Interviewer: The target is a barstar (barnase inhibitor) domain-containing protein from Segniliparus.

Target sequence: MSEATREGSAFEILVGEPGHFDSSASLLAAEGNIVRFIRGHKAPTKAALLDEFAAALQFPFSFGHNWDALSDSLADLDWLGVAFGYYIVIWDADKFLAAEPEALETFVKIVQDANLTWANSQRKPFKVVLQVSQDKAEQVKAAWARVAGPIPAAAHDTGWD

Starting binder: SEAIEELERLAEELYEELIERPGDEAHMQEIVERFLERYEEIDAELPEEELEAVDAAARAILREMMRRYREYLRRLRAQ

Backbone model:
């Protein structure tokens, strides 16, 4: 296995301004997917990340605010309703965990585990999409690839075939 | 299959409701939710050998319904 594919990767990268992303998010939602947004500049540390995820994905008030709780929550999203798939979009991905870069490996593993869980149990995509400006794209790709492997470009049509 | 035919009929009925309120995002989301809810009910009772095929068909059916709707909206805006 030498290169990531969109179907085999838990992560995708979207290089462009946020407006470019809005059209792709609208298409995903119209095709039965749940799309939720994480503001990367509001998630520079683990603690902030957990707060952003809890708010954006509407975690139950019993959410324990730790990695294990995040892992459990991402593998079971019943409160969000019925969906063909799940897409979590991180805006300004260059700022995400930027104050706590050592936490990135753990986050990536949690997302990869959730991706496999949804694929294996219900045949549903679970993807994290990294939005980044052009001038930060190579930096973000390199940093995330060290822990996640190669990250494919996001599909405009979400990879339906 | 009978499940796929049922989903196709549902999509045609939902499309007619969808175009009654063109551009209404909340209405569109309700329509998509109704399709997904019915699909989940059907999926829960499918034999294992049909799961993958019906899942693929359901996704394709919804995608086509929504493609038709986007085209309809474009035509309305061009008037």
């Amino acid at each position: 296995m030498s290169e990531a594919t969109r179907e085999g990767s838990a992560f995708e990268i979207l290089v462009g301004e946020p407006g470019h992303f809005d059209s792709s998010a609208s298409l995903l939602a119209a095709e039965g997917n749940i799309v939720r947004f994480i503001r990367g500049h509001k998630a520079p540390t683990k603690a902030a990340l957990l707060d952003e995820f809890a708010a954006a994905l509407q975690f139950p008030f019993s959410f324990g605010h730790n990695w294990d709780a995040l892992s459990d929550s991402l593998a079971d999203l019943d409160w969000l309703g019925v969906a063909f798939g799940y897409y979590i979009v991180i805006w300004d991905a260059d700022k995400f965990l930027a104050a706590e870069p050592e936490a990135l490996e753990t986050f990536v593993k949690i997302v990869q585990d959730a991706n496999l869980t949804w694929a294996n149990s219900q045949r549903k995509p679970f993807k994290v999409v990294l939005q980044v400006s052009q001038d930060k794209a190579e930096q973000v790709k390199a940093a995330w690839a060290r822990v996640a492997g190669p990250i494919p470009a996001a599909a405009h049509d979400t990879g339906w075939d | 299959s009978e499940a796929i035919e049922e989903l196709e009929r549902l999509a045609e009925e939902l499309y007619e409701e969808l175009i009654e309120r063109p551009g209404d995002e909340a209405h569109m989301q309700e329509i998509v939710e109704r399709f997904l809810e019915r699909y989940e009910e059907i999926d829960a009772e499918l034999p294992e050998e049909e799961l993958e095929a019906v899942d693929a068909a359901a996704r394709a059916i919804l995608r086509e319904m929504m493609r038709r709707y986007r085209e309809y909206l474009r035509r309305l805006r061009a008037q």

Designer: Every structure and every effect on binding here is a computational prediction, not a measurement.

Interviewer: Does Met28→Ile/Arg70→Glu improve binding, or is it a liability?

Designer: It's a predicted liability. The binder's Met28, in helix 2, loses the target's Ala30, and position 70, in helix 3, loses the target's Leu27. Either shorter side chain could be responsible.

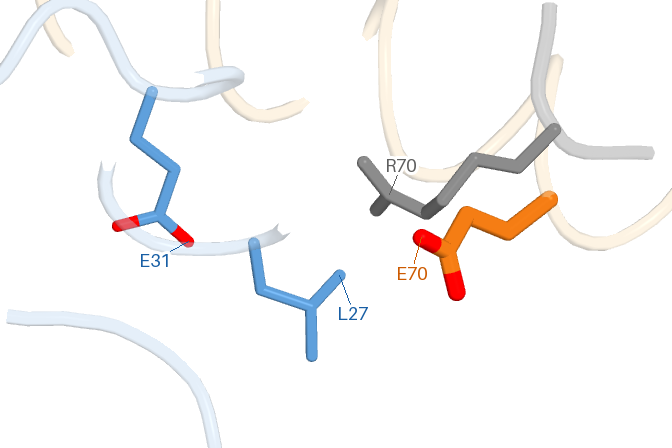
Arg70→Glu near the target's Leu27 and Glu31, with the old side chain gray, the new one orange and target residues blue. In every panel, a dashed line is a polar contact in that particular model; only those that persist from model to model count as bonds in the text.

Interviewer: What's the binding verdict on Gln29→Trp/Val32→Tyr?

Designer: Unfavorable: far weaker predicted binding, with no reliable placement. Both original helix 2 residues graze the target's Ala29, and Val32 also brushes its Ala30 and Gly32. Two large rings may not fit there.

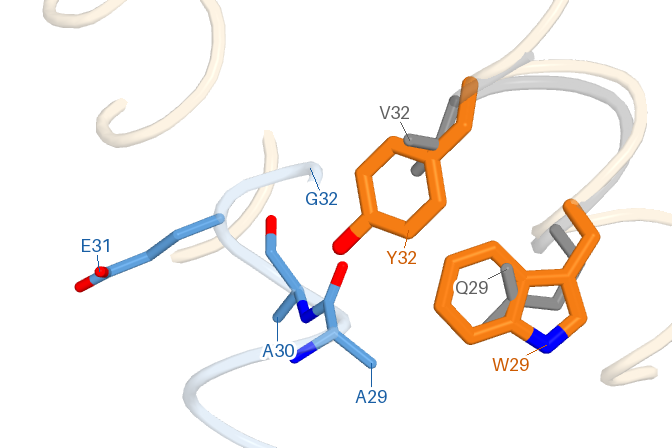
Gln29→Trp/Val32→Tyr with the target's Ala29, Ala30 and Gly32.

Interviewer: Would Arg59→Gln/Leu62→Ala disrupt binding?

Designer: Yes, severely, in the prediction, and the pose becomes uncertain. In helix 3, Arg59 hydrogen-bonds to the backbone of the target's Phe84 and Arg123, and both it and Leu62 lie against Phe84. Either replacement could do the damage.

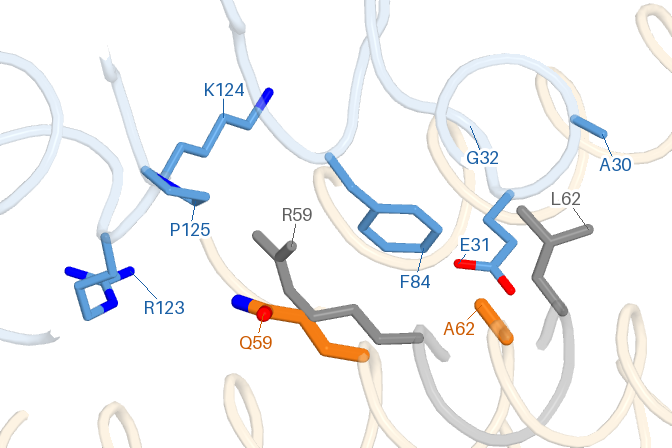
Arg59→Gln/Leu62→Ala with the target's Glu31, Phe84 and Arg123.

Interviewer: Does Arg63→Ala help or hurt?

Designer: Neither; it's computed to be neutral. This helix 3 arginine rests against the target's Glu31 and alanine doesn't, so that contact seems dispensable.

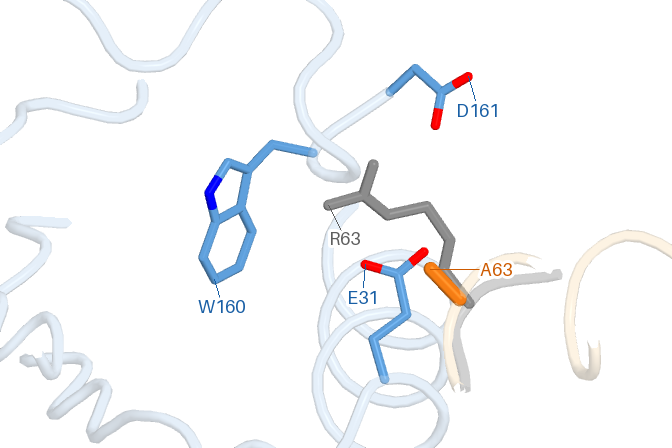
Arg63→Ala near the target's Glu31.

Interviewer: What's the verdict on Arg59→Trp?

Designer: Unfavorable: much weaker modelled binding, and no trustworthy pose. A rigid, bulky ring probably cannot fit beside the target's Phe84 as the flexible arginine does.

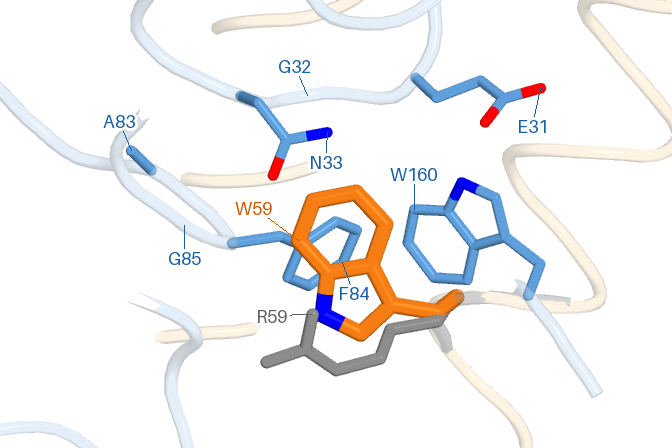
Arg59→Trp, laid onto the earlier design's pose, near the target's Ala83 and Phe84.

Interviewer: Would Glu37→Lys disrupt binding?

Designer: No, predicted binding looks undisturbed. Glu37, in helix 2, only skims the target's Val82, and lysine makes no lasting contact, so its charge appears to matter little.

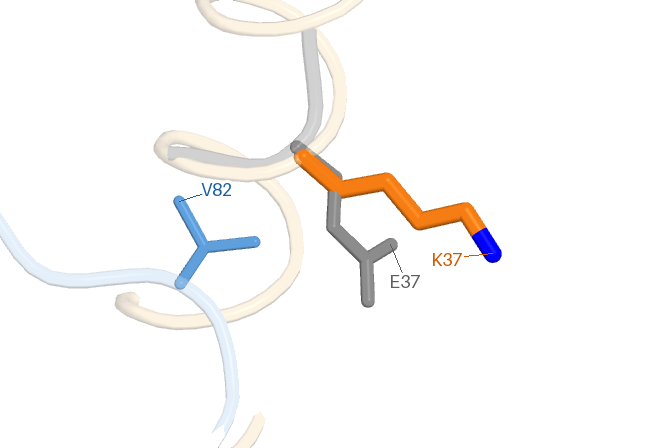
Glu37→Lys near the target's Val82.

Interviewer: Is Tyr39→Leu/Asp43→Glu/Leu62→Arg an improvement or a liability?

Designer: A serious predicted liability, leaving the complex poorly defined. Asp43, in helix 2, has no stable contact, but Tyr39 and Leu62 flank the target's Phe84 from the two helices. Removing a ring and adding a charge there could each spoil the nonpolar fit.

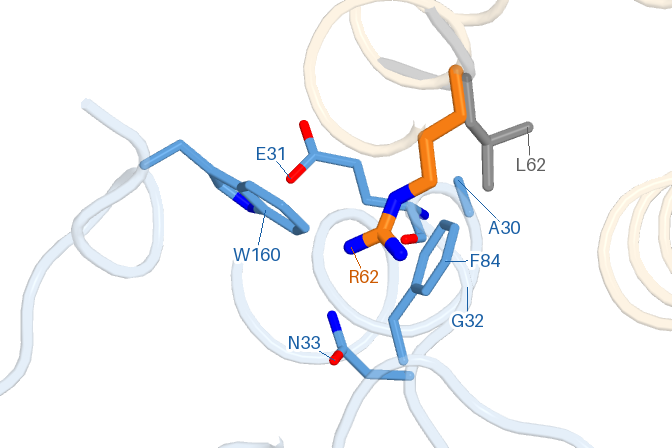
Leu62→Arg, laid onto the earlier design's pose, near the target's Glu31 and Phe84.

Interviewer: What's the verdict on Arg70→Tyr?

Designer: Indifferent: no real change is expected. Tyrosine keeps the contact with the target's Leu27 and adds its Ala30, to no evident benefit. The starting design remains the running best.

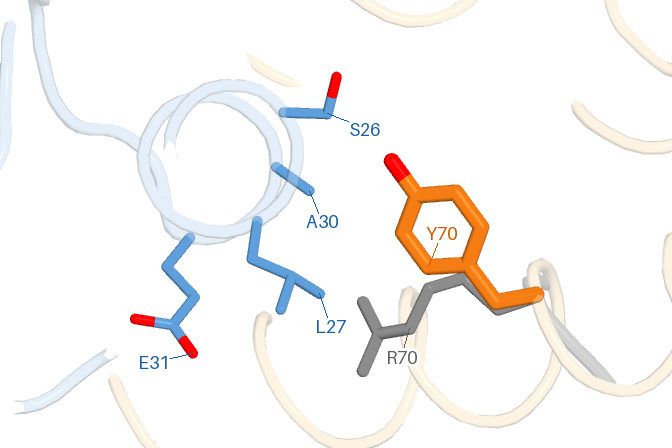
Arg70→Tyr with the target's Leu27 and Ala30.

Interviewer: Would Met28→Tyr/Arg70→Val disrupt binding?

Designer: Yes, predicted binding weakens. Tyr28 still touches the target's Ala30 and adds a hydrogen bond to its backbone, while the binder's Leu51 and Met66 gain contacts. But Val70 loses the target's Leu27. Both mutants lacking that contact at 70 fare worse, suggesting that reach matters, though both also alter Met28.

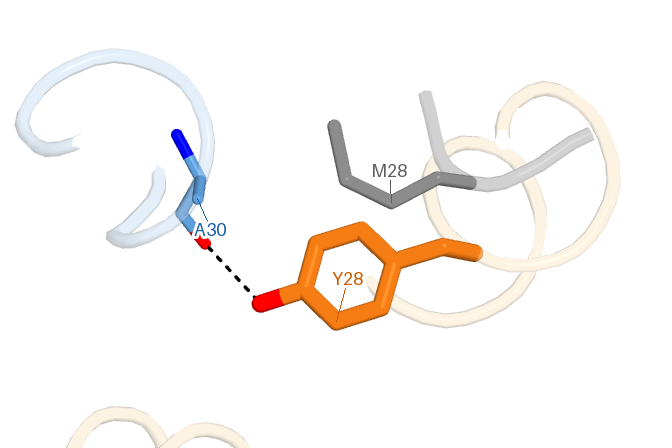
Met28→Tyr with the target's Ala30.

Interviewer: Does Phe35→Lys/Leu36→Gly/Leu62→Ala improve binding or impair it?

Designer: It's predicted to impair it greatly, with no convincing pose left. All three original residues meet the target's Phe84, and Leu36, in helix 2, also covers its Gly32 and Val82. Together, the replacements presumably dismantle the hydrophobic seat for that ring.

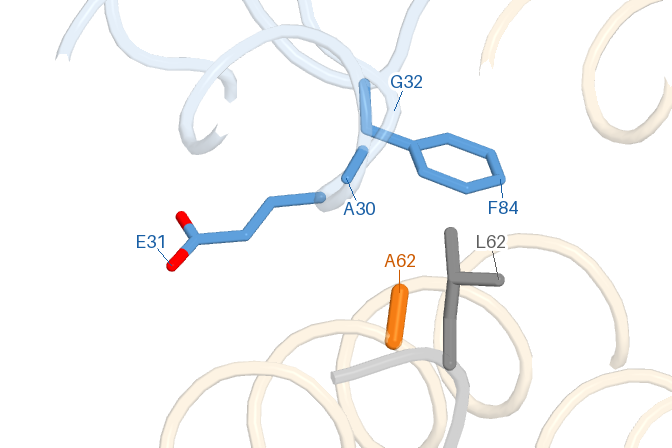
Leu62→Ala with the target's Glu31 and Phe84.

Interviewer: What's the verdict on Arg59→Pro?

Designer: Favorable: stronger predicted binding, making this the running best. Proline gives up the hydrogen bonds to the target's backbone but stays against Phe84, and the binder's Arg70 gains a salt bridge with the target's Glu31. So those hydrogen bonds aren't essential. A compact, nonpolar ring may suit this spot better than bulky tryptophan or polar glutamine, although the glutamine mutant also lacked Leu62.

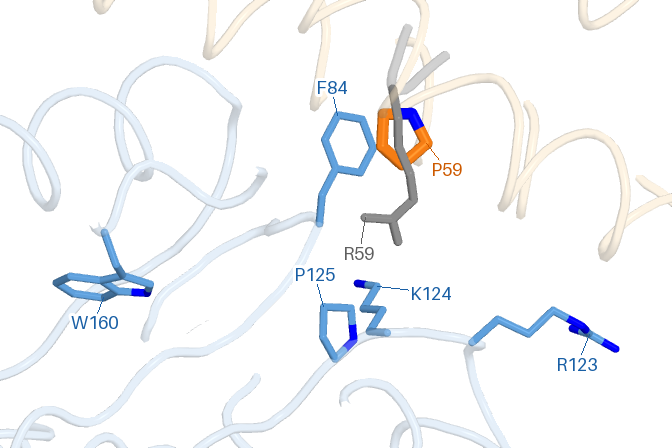
Arg59→Pro with the target's Phe84 and Arg123.

Interviewer: Would Ala26→Gly disrupt binding?

Designer: No, modelled binding stays about level with the Pro59 design. Neither residue at this helix 2 position engages the target.

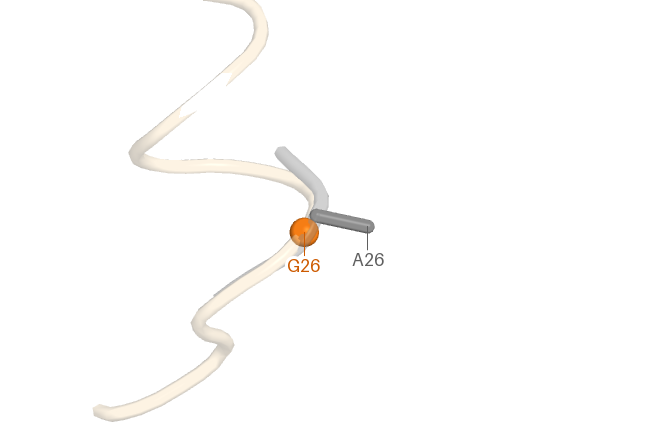
Ala26→Gly, with no target residue close enough to draw.

Interviewer: Does Gln29→Arg/Tyr39→Trp/Met66→Tyr help or hurt?

Designer: It hurts badly in the prediction, and the binder's placement is unclear. Gln29 has no firm contact, but Tyr39 lies against the target's Phe84, and Met66, in helix 3, against its Ala30. Enlarging either may crowd the interface.

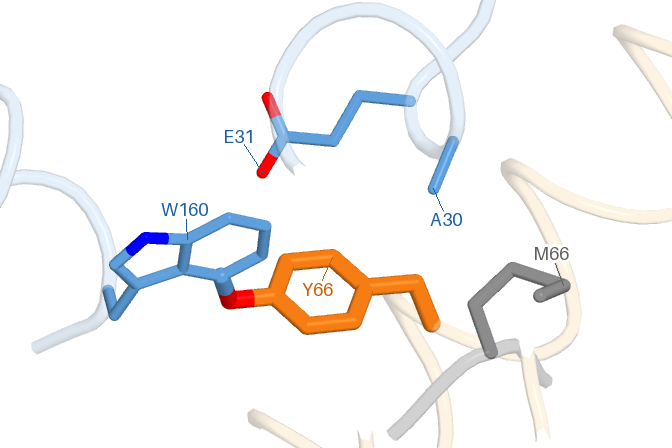
Met66→Tyr near the target's Ala30 and Glu31.

Interviewer: What's the verdict on Glu40→Ser/Asp43→Arg/Leu51→His?

Designer: Favorable: computed binding strengthens, and these join Pro59 in the running best. The contacts don't explain it. In helix 2, Ser40 touches the target's Val82 as glutamate did, and Arg43 brings a positive charge near the target's Arg123, normally a repulsion. His51, in helix 3, only grazes Arg123, as leucine did. No single replacement can take the credit.

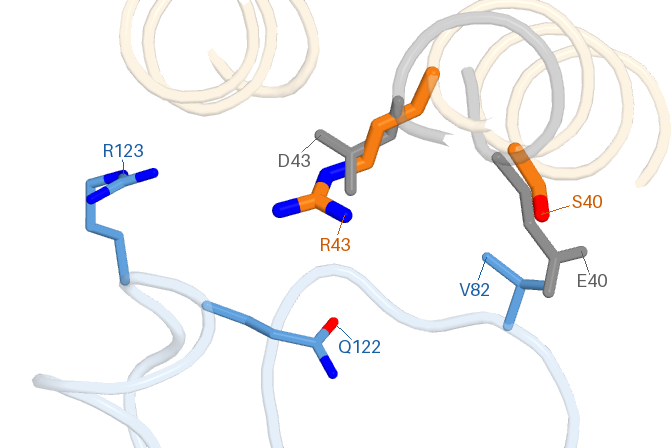
Glu40→Ser/Asp43→Arg with the target's Val82 and Arg123.

Interviewer: Would Tyr39→Glu/Ala58→Lys disrupt binding?

Designer: Yes, predicted binding falls sharply, and no dependable pose emerges. Tyr39 and Ala58, the latter in helix 3, both border the target's Phe84. Charged groups would probably be costly to bury against that ring.

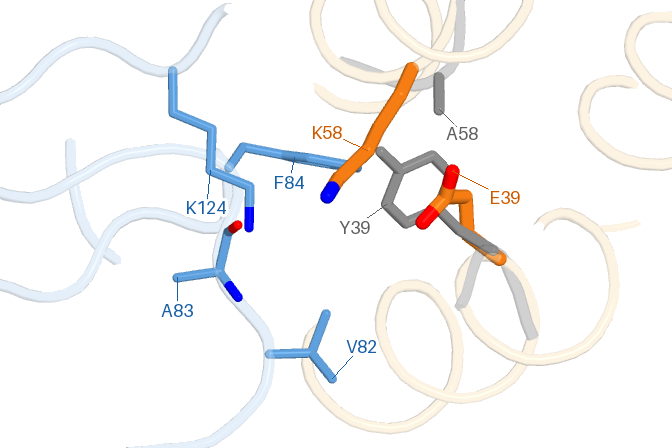
Tyr39→Glu/Ala58→Lys, laid onto the earlier design's pose, near the target's Phe84.

Interviewer: Is Val32→Asp/Arg43→Phe/Arg63→Tyr an improvement or a liability?

Designer: A large predicted liability, with the docking left in doubt. In the running best, Val32 sits against the target's Ala30, Arg43 near its Arg123, and Arg63 against its Glu31. Aspartate facing a methyl group is a plausible culprit, but this mutant cannot single it out.

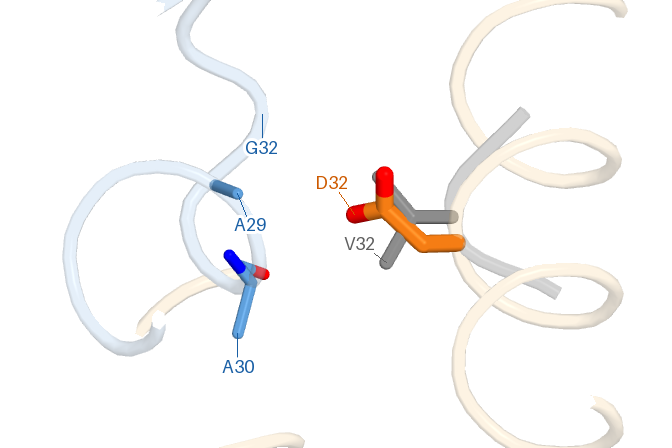
Val32→Asp near the target's Ala29, Ala30 and Gly32.

Interviewer: What's the verdict on Asp55→Leu?

Designer: Unfavorable: weaker predicted binding. Asp55, in helix 3, forms a salt bridge with the target's Arg123, whereas leucine leans on its Gln122 instead. As this replacement stands alone, it suggests the charge pair is worth more than the new packing.

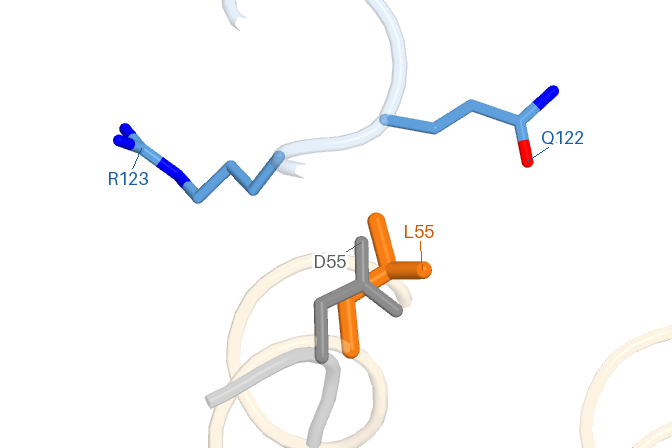
Asp55→Leu with the target's Gln122 and Arg123.

Interviewer: Would Glu33→Thr/Leu36→Val disrupt binding?

Designer: No, it's predicted to enhance binding, and becomes the running best. Position 33, in helix 2, has no persistent contact either way. Val36 lets go of the target's Gly32 but keeps Val82, Ala83 and Phe84. The binder's Glu37 now rests on Val82, and its Asp55 packs against Arg123. The smaller side chain may let the helices settle closer, though Thr33 could contribute too.

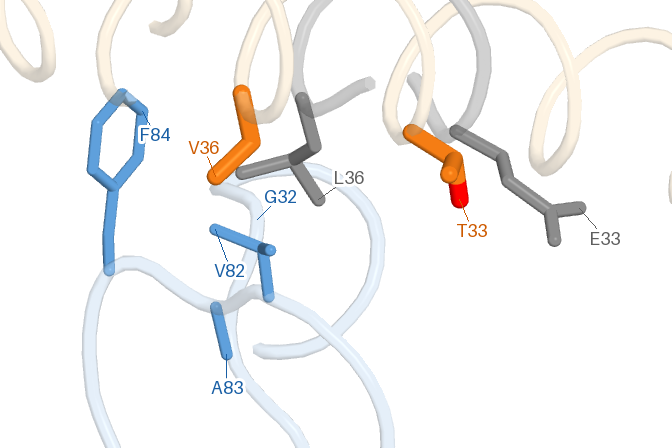
Glu33→Thr/Leu36→Val with the target's Gly32, Val82, Ala83 and Phe84.

Interviewer: Which design is best overall?

Designer: That last mutant, carrying Glu33→Thr/Leu36→Val/Glu40→Ser/Asp43→Arg/Leu51→His/Arg59→Pro. Its interface is confidently modelled, and its predicted binding is far better than the starting design's.

Final binder: SEAIEELERLAEELYEELIERPGDEAHMQEIVTRFVERYSEIRAELPEEEHEAVDAAAPAILREMMRRYREYLRRLRAQ

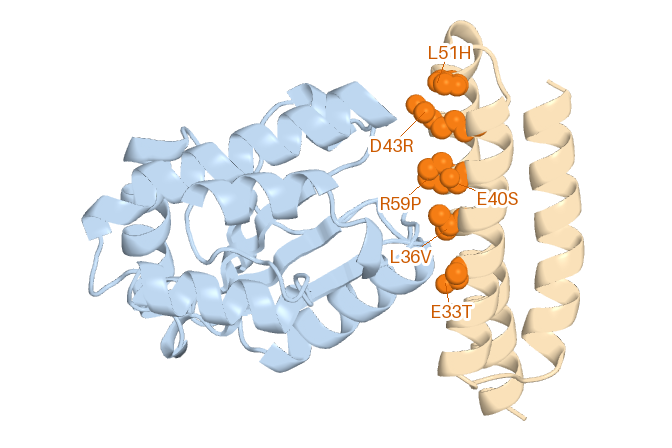
The final complex, with the target pale blue, the binder pale orange and side chains that differ from the start as orange spheres.

Interviewer: What does this target want from a binder?

Designer: The predictions favor a snug, largely hydrophobic seat for the target's loop residue Phe84, built from the binder's Phe35, Val36, Tyr39, Ala58, Pro59 and Leu62. That means aromatics at 35 and 39, compact nonpolar side chains at 36, 58 and 59, and leucine at 62, though most of this evidence comes from combined replacements. They also favor an acid at 55 to pair with the target's Arg123. Along the target's helix, the binder's Met28, Val32 and Met66 cover Ala30, and a long side chain at 70, arginine or tyrosine, reaches Leu27. The binder's positions 26, 37 and 63 look tolerant. What the predictions discourage is putting charges or tryptophan around Phe84, stripping the side chains that enclose it, placing bulk or charge at the binder's position 32, and trading away the Arg123 salt bridge.